Nanobody edits against a DUF86 domain-containing protein from Armatimonadota

The target is a DUF86 domain-containing protein from the bacterial phylum Armatimonadota, and the sequence shown may be only one domain of it. "DUF" marks a domain of unknown function. The binder is a nanobody, a single antibody domain that reaches its target mainly through three loops, CDR1 to CDR3. All structures and binding effects described here are computed, not measured.

Target sequence: MRPETAAALFDMSRAAERIAEVMYGVTLEGFRSQWIIQSAVERQFEILGEALVRVREFERPIYERIPDAAKIIGLRNIIIHGYDSVDPAILWAIVEDRLGELRALLEALLEEARKQGL
Starting nanobody: QVQLVESGGGLVQAGGSLRLSCAASGRIGSIIVMGWFRQAPGKERESVAAILWSGGNTHYADSVKGRFTISRDNSKNTVYLQMNSLKPEDTAVYYCAAAKGTRGREESDYDYWGQGTQVTVSS

Predicted structure:
């Protein structure tokens, strides 16, 4: 694994952890009503998507092991090009349905990096 | 697939203490929240406490605040419930639960369940 890939995976893991922290105990209704939480989550998805673009550029085989990568990059593109906030239901659905598995995969990939001295 | 195994239940005098353990195994990396529930005879299962697997943020039912503490040992993939100042009203089967989502408040938020451990508090 390249050092640039490991650094990008670390950035992703930190962003995923921050999403979990901000969303802890939050319902969909609570999320829809709290623009500060929405903004924090949007920023973390932007960080995730930017890091995934780097993983794709540096090591496509690692990128291809991340099932939600294209979806998250697409979401990041909507965030950076939009004039308004992304639909909170879209963000909430990704967190509710996919964050746990993403976090588990990132932990496994970072363990591979550590075994290689990265 | 996640397996949860509770231990540490038993009979204890009112005012006493008990520590429950929940060992998690299988694909535990996908777990975001761990929690404890309890069910007294003839009652619905209720939330007792929850902990965010990473950061350690906690939540407690009002009836147990100040008496119960949830904690996690990262090295053992184990969640604990320290129960102090026990009352007869705490008598129930206690269940460990795990969630892939971030809410961790209601029974429907949890994806995996242990088989439960009996706690009996005598007056």
């Amino acid at each position: 694994m390249r050092p640039e890939t490991a650094a990008a995976l670390f950035d992703m893991s930190r962003a995923a952890e921050r999403i979990a922290e901000v969303m802890y105990g939050v319902t969909l209704e609570g999320f829809r009503s709290q623009w500060i939480i929405q903004s924090a989550v949007e920023r973390q998805f932007e960080i995730l998507g930017e890091a995934l673009v780097r993983v794709r550029e540096f090591e496509r085989p690692i990128y291809e092991r991340i099932p939600d990568a294209a979806k998250i990059i697409g979401l990041r593109n909507i965030i950076i090009h939009g004039y308004d906030s992304v639909d909170p239901a879209i963000l909430w659905a990704i967190v509710e349905d996919r964050l746990g598995e993403l976090r588990a995969l990132l932990e496994a990939l970072l363990e591979e990096a550590r075994k290689q001295g990265l | 697939q996640v397996q949860l195994v509770e231990s540490g239940g038993g009979l204890v005098q009112a005012g006493g203490s008990l520590r429950l353990s929940c060992a998690a195994s299988g694909r535990i990396g996908s777990i975001i929240v761990m929690g404890w529930f309890r069910q007294a005879p003839g009652k619905e299962r209720e939330s007792v406490a929850a902990i965010l697997w990473s950061g350690g943020n906690t939540h407690y039912a009002d009836s147990v605040k100040g008496r119960f503490t949830i904690s996690r040992d990262n090295s053992k993939n184990t969640v604990y419930l320290q129960m102090n100042s026990l009352k007869p009203e705490d008598t129930a089967v206690y269940y460990c639960a795990a969630a892939k989502g971030t809410r961790g408040r209601e029974e429907s938020d949890y994806d995996y369940w242990g088989q439960g451990t009996q706690v009996t508090v005598s007056s």

Numbering runs sequentially along each chain, so nanobody positions do not follow an antibody scheme. The site on the target combines two helical stretches, Ala16 to Met23 and Val95 to Glu107, with the loop from Tyr24 to Thr27. It is rich in acid (Glu17, Glu21, Glu96, Glu101, Glu107), with Arg103 as a basic exception, and Tyr24 and Leu99 offer greasier surface. Each mutant below is compared with the reference, the best design so far, which at first is the starting nanobody.

The first mutant combines Gly55Met in CDR2 with Thr102Val in CDR3. Gly55 has no steady contact. Thr102 hydrogen-bonds through its side chain to the backbone of the target's Met23, packs against that residue, and pairs backbone to backbone with the target's Gly25. According to the structural model, the two edits together sharply decrease binding to the target, and the reference stays. Neither new side chain settles into a reliable position. Valine cannot replace threonine's side-chain hydrogen bond, which may contribute, but the edits are not separated here.

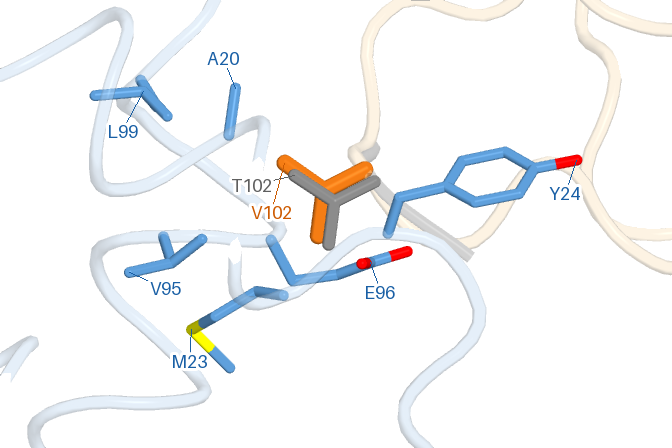
Close-up of Thr102Val, with the old side chain in gray, the new one in orange and target residues, including Met23, Tyr24 and Glu96, in blue. The close-ups each come from a single predicted structure, whose polar contacts are dashed; the text goes by what most predictions agree on, which may be fewer bonds.

The next mutant carries Ala50Pro in CDR2. Ala50 makes a backbone hydrogen bond to the target's Tyr24. Judged against the reference, the edit is predicted to confer diminished binding, so it is dropped. Pro50 still packs against Tyr24 but loses the hydrogen bond, and new contacts from the binder's Trp53 and Arg103 do not make up for it. Proline's rigid backbone probably suits this spot poorly.

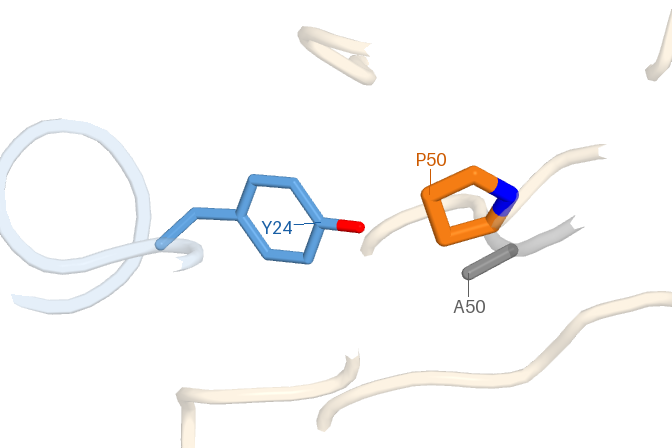
Close-up of Ala50Pro beside the target's Tyr24.

Ile28Trp changes CDR1, where Ile28 only grazes the target's Arg103. Introducing tryptophan is predicted to raise the binder's affinity for the target, and the edit is carried forward. Trp28 itself has no steady contact, while the neighboring Ser30 now packs on the target's Gly100 and Glu101. The large ring may shift the loop slightly, but the contacts do not really explain the gain.

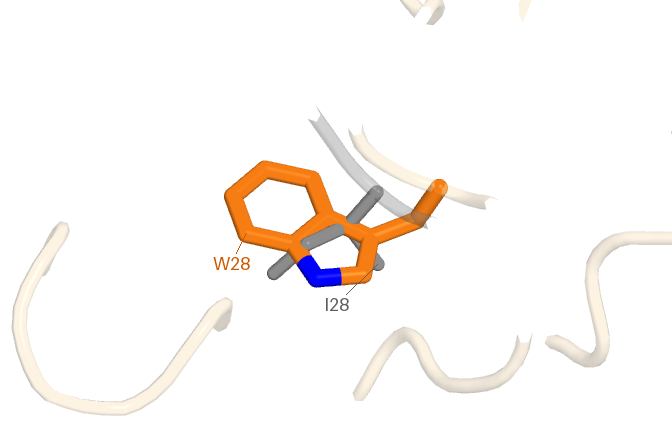
Close-up of Ile28Trp, with no target residue close enough to be drawn.

Gly29Tyr is next door in CDR1. Gly29 has no side chain and holds the target's Arg103 by a backbone hydrogen bond. According to the structural model, the edit leaves binding about unchanged, and the reference stays as it was. Tyr29 keeps the backbone bond and adds packing on the target's Ala104, and the binder's Arg27 forms a salt bridge with Glu101. Ser30, however, loses its contact with Gly100, so gains and losses may roughly cancel.

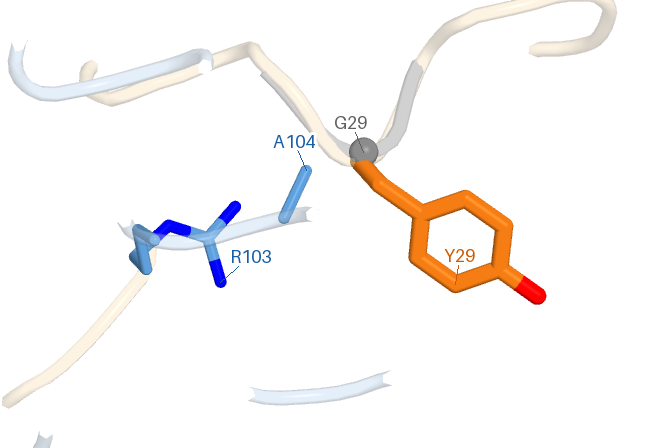
Close-up of Gly29Tyr near the target's Arg103 and Ala104.

Another mutant pairs Ser54Gln in CDR2 with Thr102Trp in CDR3. Ser54 packs on the target's Glu17. Thr102 has the contacts described above and, in this reference, a further backbone hydrogen bond to Glu96. Judged against the reference, the pair is predicted to confer much weaker binding, and it is not kept. Neither new side chain finds a dependable placement. Tryptophan is far bulkier than threonine and may not fit, though the glutamine could share the blame.

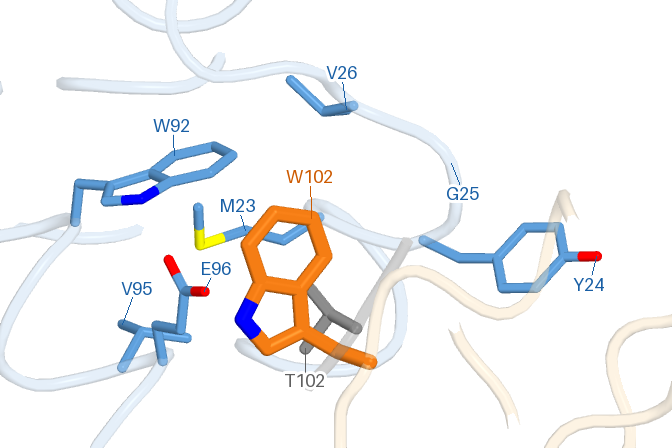
Close-up of Thr102Trp among target residues including Met23, Gly25 and Glu96.

Thr102Gly tests the same CDR3 position alone, removing the side chain that bonds to and packs on the target's Met23. Introducing glycine is predicted to lower affinity for the target by a large margin, and the reference stands. Gly102 has no reliable modelled position. Glycine offers neither a hydrogen-bonding side chain nor any bulk to pack, and its flexibility may also loosen the loop.

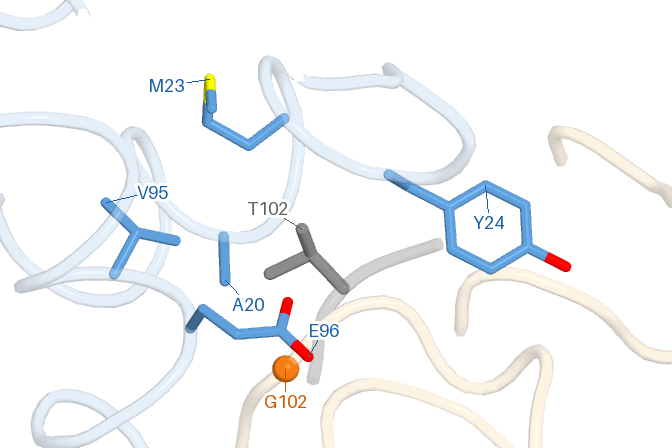
Close-up of Thr102Gly near the target's Met23, Tyr24 and Glu96.

Arg105Tyr lies further along CDR3, where Arg105 packs on the target's Gly25. According to the structural model, this edit strongly decreases binding to the target, and it is discarded. Tyr105 still packs on Gly25, but the binder's Arg103 loses its backbone pairing with that same residue. The swap also removes a positive charge, which may matter beside such an acidic site, though the contacts alone hardly account for so large a drop.

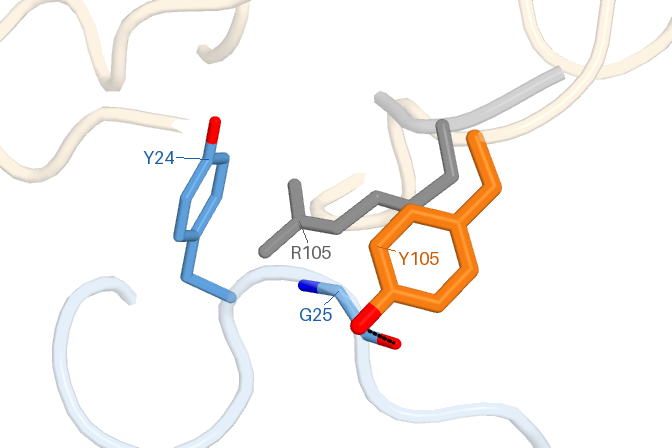
Close-up of Arg105Tyr at the target's Tyr24 and Gly25.

The double mutant Arg103Lys, Arg105Tyr repeats that edit with a second one. The binder's Arg103 pairs backbone to backbone with the target's Gly25 and packs on Val26 and Thr27, while Arg105 packs on Gly25. Judged against the reference, the pair is predicted to confer far weaker binding, so neither edit is kept. Both side chains lose their dependable placement. As Arg105Tyr is costly by itself, this result says little about the lysine.

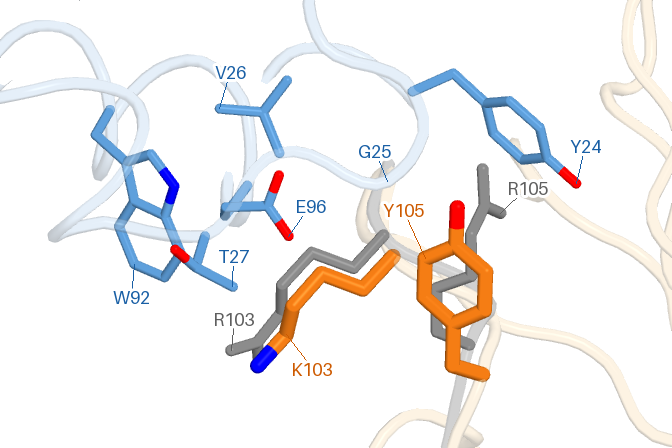
Close-up of Arg103Lys and Arg105Tyr around the target's loop, including Gly25, Val26 and Thr27.

Leu52Tyr changes a CDR2 residue that packs on the target's Ala20, Glu21 and Tyr24. Introducing tyrosine is predicted to lower affinity for the target greatly, and leucine stays. Tyr52 keeps the packing and even gains hydrogen bonds to Glu17 and to the backbone of Glu17 and Glu21, while Ser54 loses its contact with Glu17. The contact list therefore does not explain the loss; the larger, more polar ring may simply fit less well.

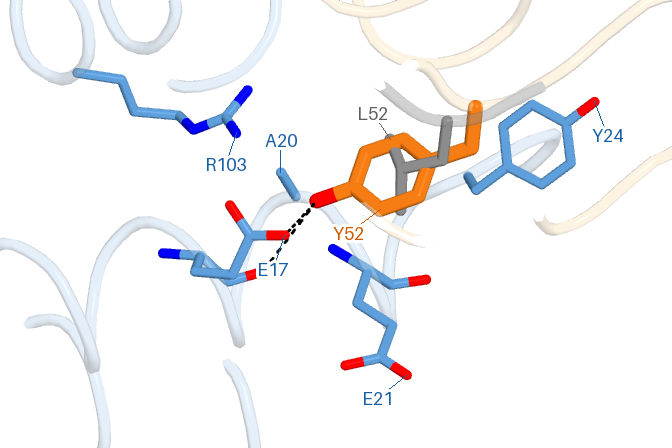
Close-up of Leu52Tyr against target residues including Glu17, Ala20, Glu21 and Tyr24.

Gly101Pro falls in CDR3 just before Thr102, at a residue that has only a marginal contact with the target's Glu96. According to the structural model, the edit sharply decreases binding to the target, and the reference is unchanged. Pro101 has no trustworthy placement. Glycine is flexible and proline rigid, so the loop may no longer hold its shape.

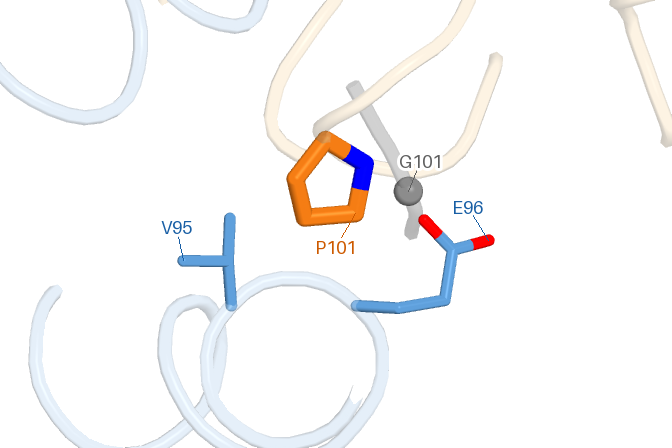
Close-up of Gly101Pro near the target's Val95 and Glu96.

Thr102Ile returns to the threonine that bonds to the backbone of the target's Met23. Judged against the reference, isoleucine is predicted to confer weaker binding, a plain loss, and it is not adopted. Ile102 keeps the backbone bonds to Gly25 and Glu96 and packs on Met23 and Val95, but the side-chain hydrogen bond is gone, as is Ala50's backbone bond to Tyr24. A new salt bridge from Arg27 to Glu101 does not compensate. Greasy packing seems a poor substitute for threonine's hydroxyl.

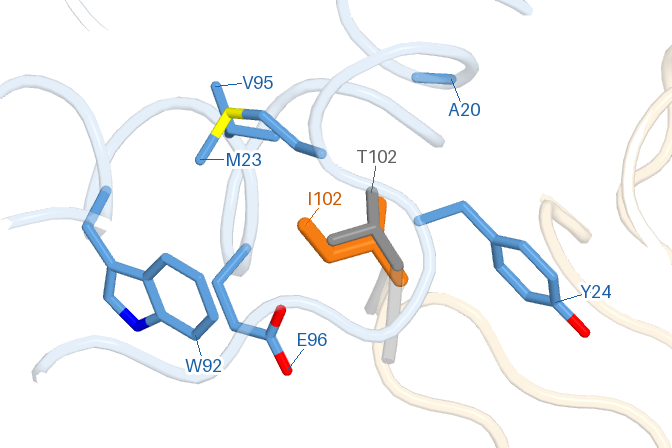
Close-up of Thr102Ile with target residues including Met23, Val95 and Glu96.

Arg103Lys now appears without a partner. The binder's Arg103 pairs by backbone with the target's Gly25 and packs on Val26 and Thr27. Introducing lysine is predicted to keep affinity for the target about the same, so the reference retains arginine. Lys103 preserves the backbone pairing and packs on Gly25 and Thr27. Both side chains are long and positively charged, which probably makes them interchangeable here.

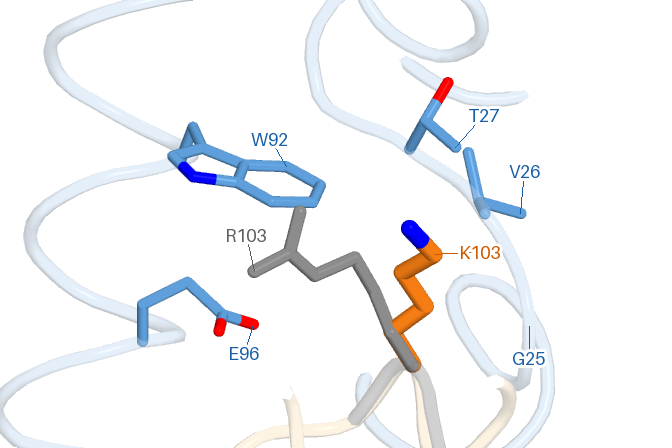
Close-up of Arg103Lys beside target residues including Gly25, Val26 and Thr27.

A further mutant joins Ile51Met in CDR2, at a residue that only brushes the target's Tyr24, with Arg103Ser in CDR3. According to the structural model, the pair decreases binding to the target, and it is set aside. Met51 touches Tyr24 as lightly as before. Ser103 keeps the backbone bond to Gly25 but loses the packing on the loop, and contacts from Ile31 and Ser54 also disappear. Serine's short, uncharged side chain may be the weaker point, but the edits are not tested apart.

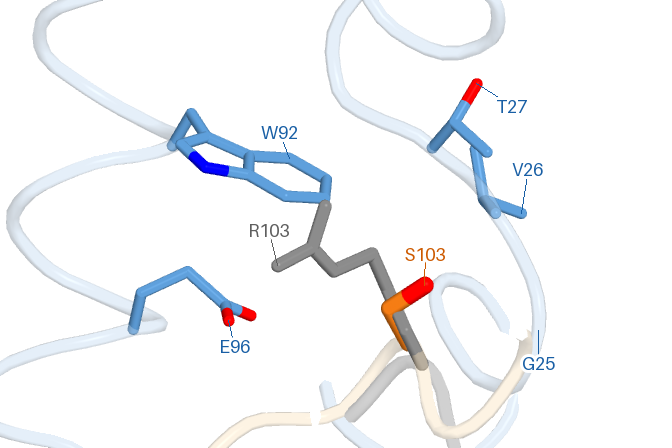
Close-up of Arg103Ser near target residues including Gly25, Val26 and Thr27.

Ser54Asp alters the CDR2 serine that packs on the target's Glu17. Judged against the reference, aspartate is predicted to confer much weaker binding, and serine remains. Asp54 has no reliable placement. A negative charge beside Glu17 and Glu21 would be expected to be repelled.

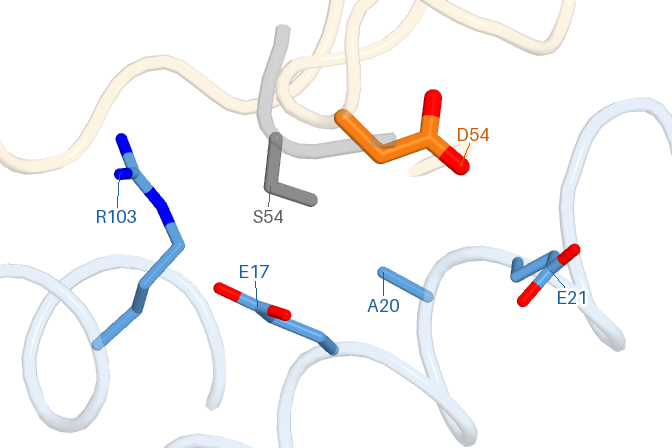
Close-up of Ser54Asp, laid onto the earlier design's pose, near the target's Glu17, Ala20, Glu21 and Arg103.

Ser54Thr and Asn57Arg come together in CDR2. Ser54 packs on the target's Glu17, and Asn57 on Tyr24. Introducing both is predicted to raise the binder's affinity for the target, and both are carried forward. Thr54 keeps its packing and adds a hydrogen bond to Glu21. Arg57 still packs on Tyr24, and its side chain hydrogen-bonds to the backbone of Glu21. Trp53 also gains contacts with Glu17 and Ala20, although the binder's Arg72 now sits near the target's Arg103, a like-charge pairing. The added polar contacts may explain the gain, but the share of each edit is unknown.

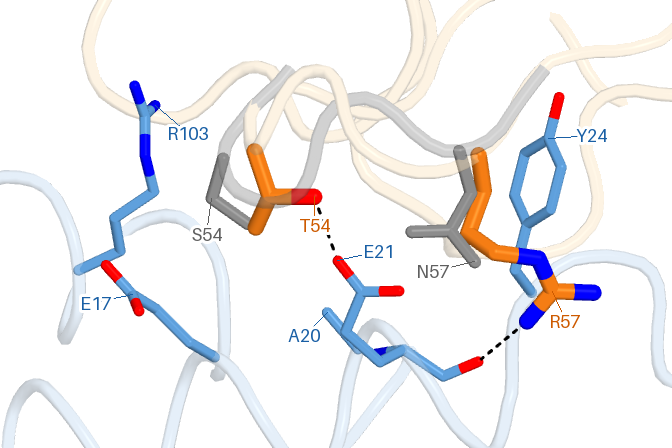
Close-up of Ser54Thr and Asn57Arg with target residues including Glu17, Glu21 and Tyr24.

Lys100Asn replaces a CDR3 lysine that scarcely meets the target's Glu96. According to the structural model, the edit leaves binding about unaffected, and lysine stays. Asn100 makes only marginal contacts, with Glu96 and Gly100. A side chain so lightly engaged probably has little to lose.

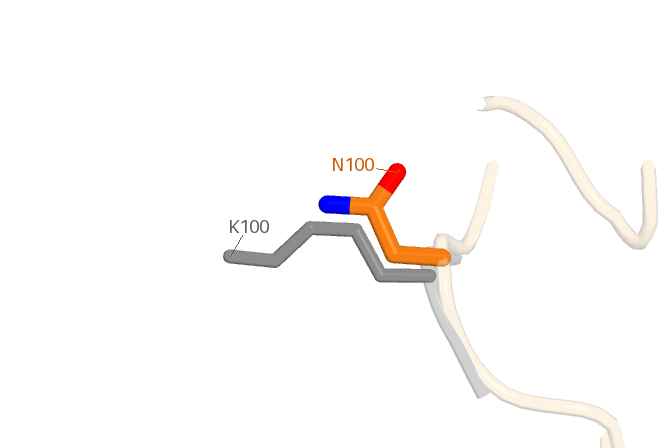
Close-up of Lys100Asn, with no target residue close enough to be drawn.

Gly29Leu revisits the CDR1 glycine whose backbone bonds to the target's Arg103. Judged against the reference, leucine is predicted to confer improved binding, and it is carried forward. Leu29 keeps the backbone bond and packs on both Ala104 and Glu107. Tyrosine here, tried in an earlier reference, reached only Ala104, so leucine's compact, greasy side chain may use this surface better.

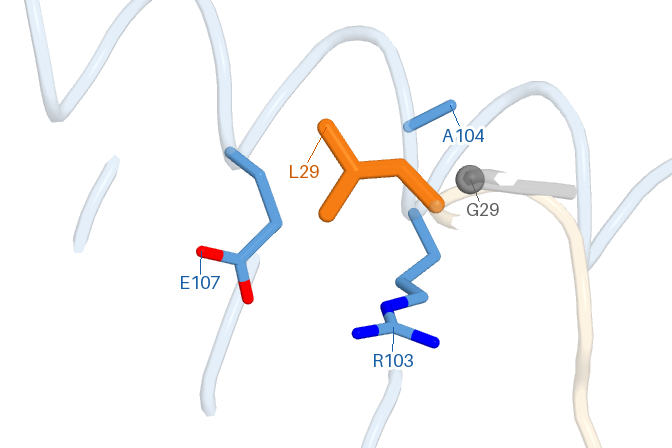
Close-up of Gly29Leu packing by the target's Arg103, Ala104 and Glu107.

That is the last mutant, and it is the best design overall. It carries Ile28Trp, Gly29Leu, Ser54Thr and Asn57Arg, and is predicted to bind far better than the starting nanobody.

Final nanobody: QVQLVESGGGLVQAGGSLRLSCAASGRWLSIIVMGWFRQAPGKERESVAAILWTGGRTHYADSVKGRFTISRDNSKNTVYLQMNSLKPEDTAVYYCAAAKGTRGREESDYDYWGQGTQVTVSS

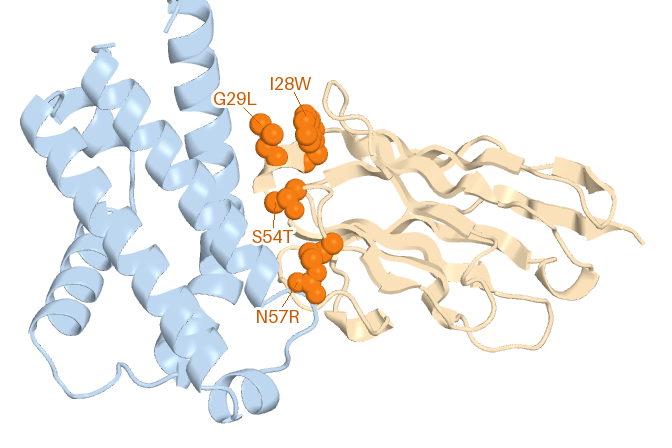
The whole final complex, with the target in pale blue, the binder in pale orange and the side chains that differ from the start as orange spheres.

For this target, the predictions favor a CDR3 anchored on the Met23 to Thr27 stretch. Binder position 102 wants threonine: glycine and isoleucine each cost binding alone, and valine and tryptophan did so alongside other edits. Position 103 accepts arginine or lysine, while serine looks poorer, with some doubt because Ile51Met came with it. Position 105 favors arginine over tyrosine, and position 101 favors glycine over proline.

In CDR2, keep leucine at 52 and avoid proline at 50. Near Glu17 and Glu21, position 54 suits a small polar residue and should not carry a negative charge. Threonine there and arginine at 57 work well as a pair, though neither has been tested alone. In CDR1, leucine at 29 is favored over glycine, and tryptophan at 28 helps for reasons the contacts leave open. Finally, extra contacts are not proof of better binding: Leu52Tyr gains hydrogen bonds and is still predicted to be much worse.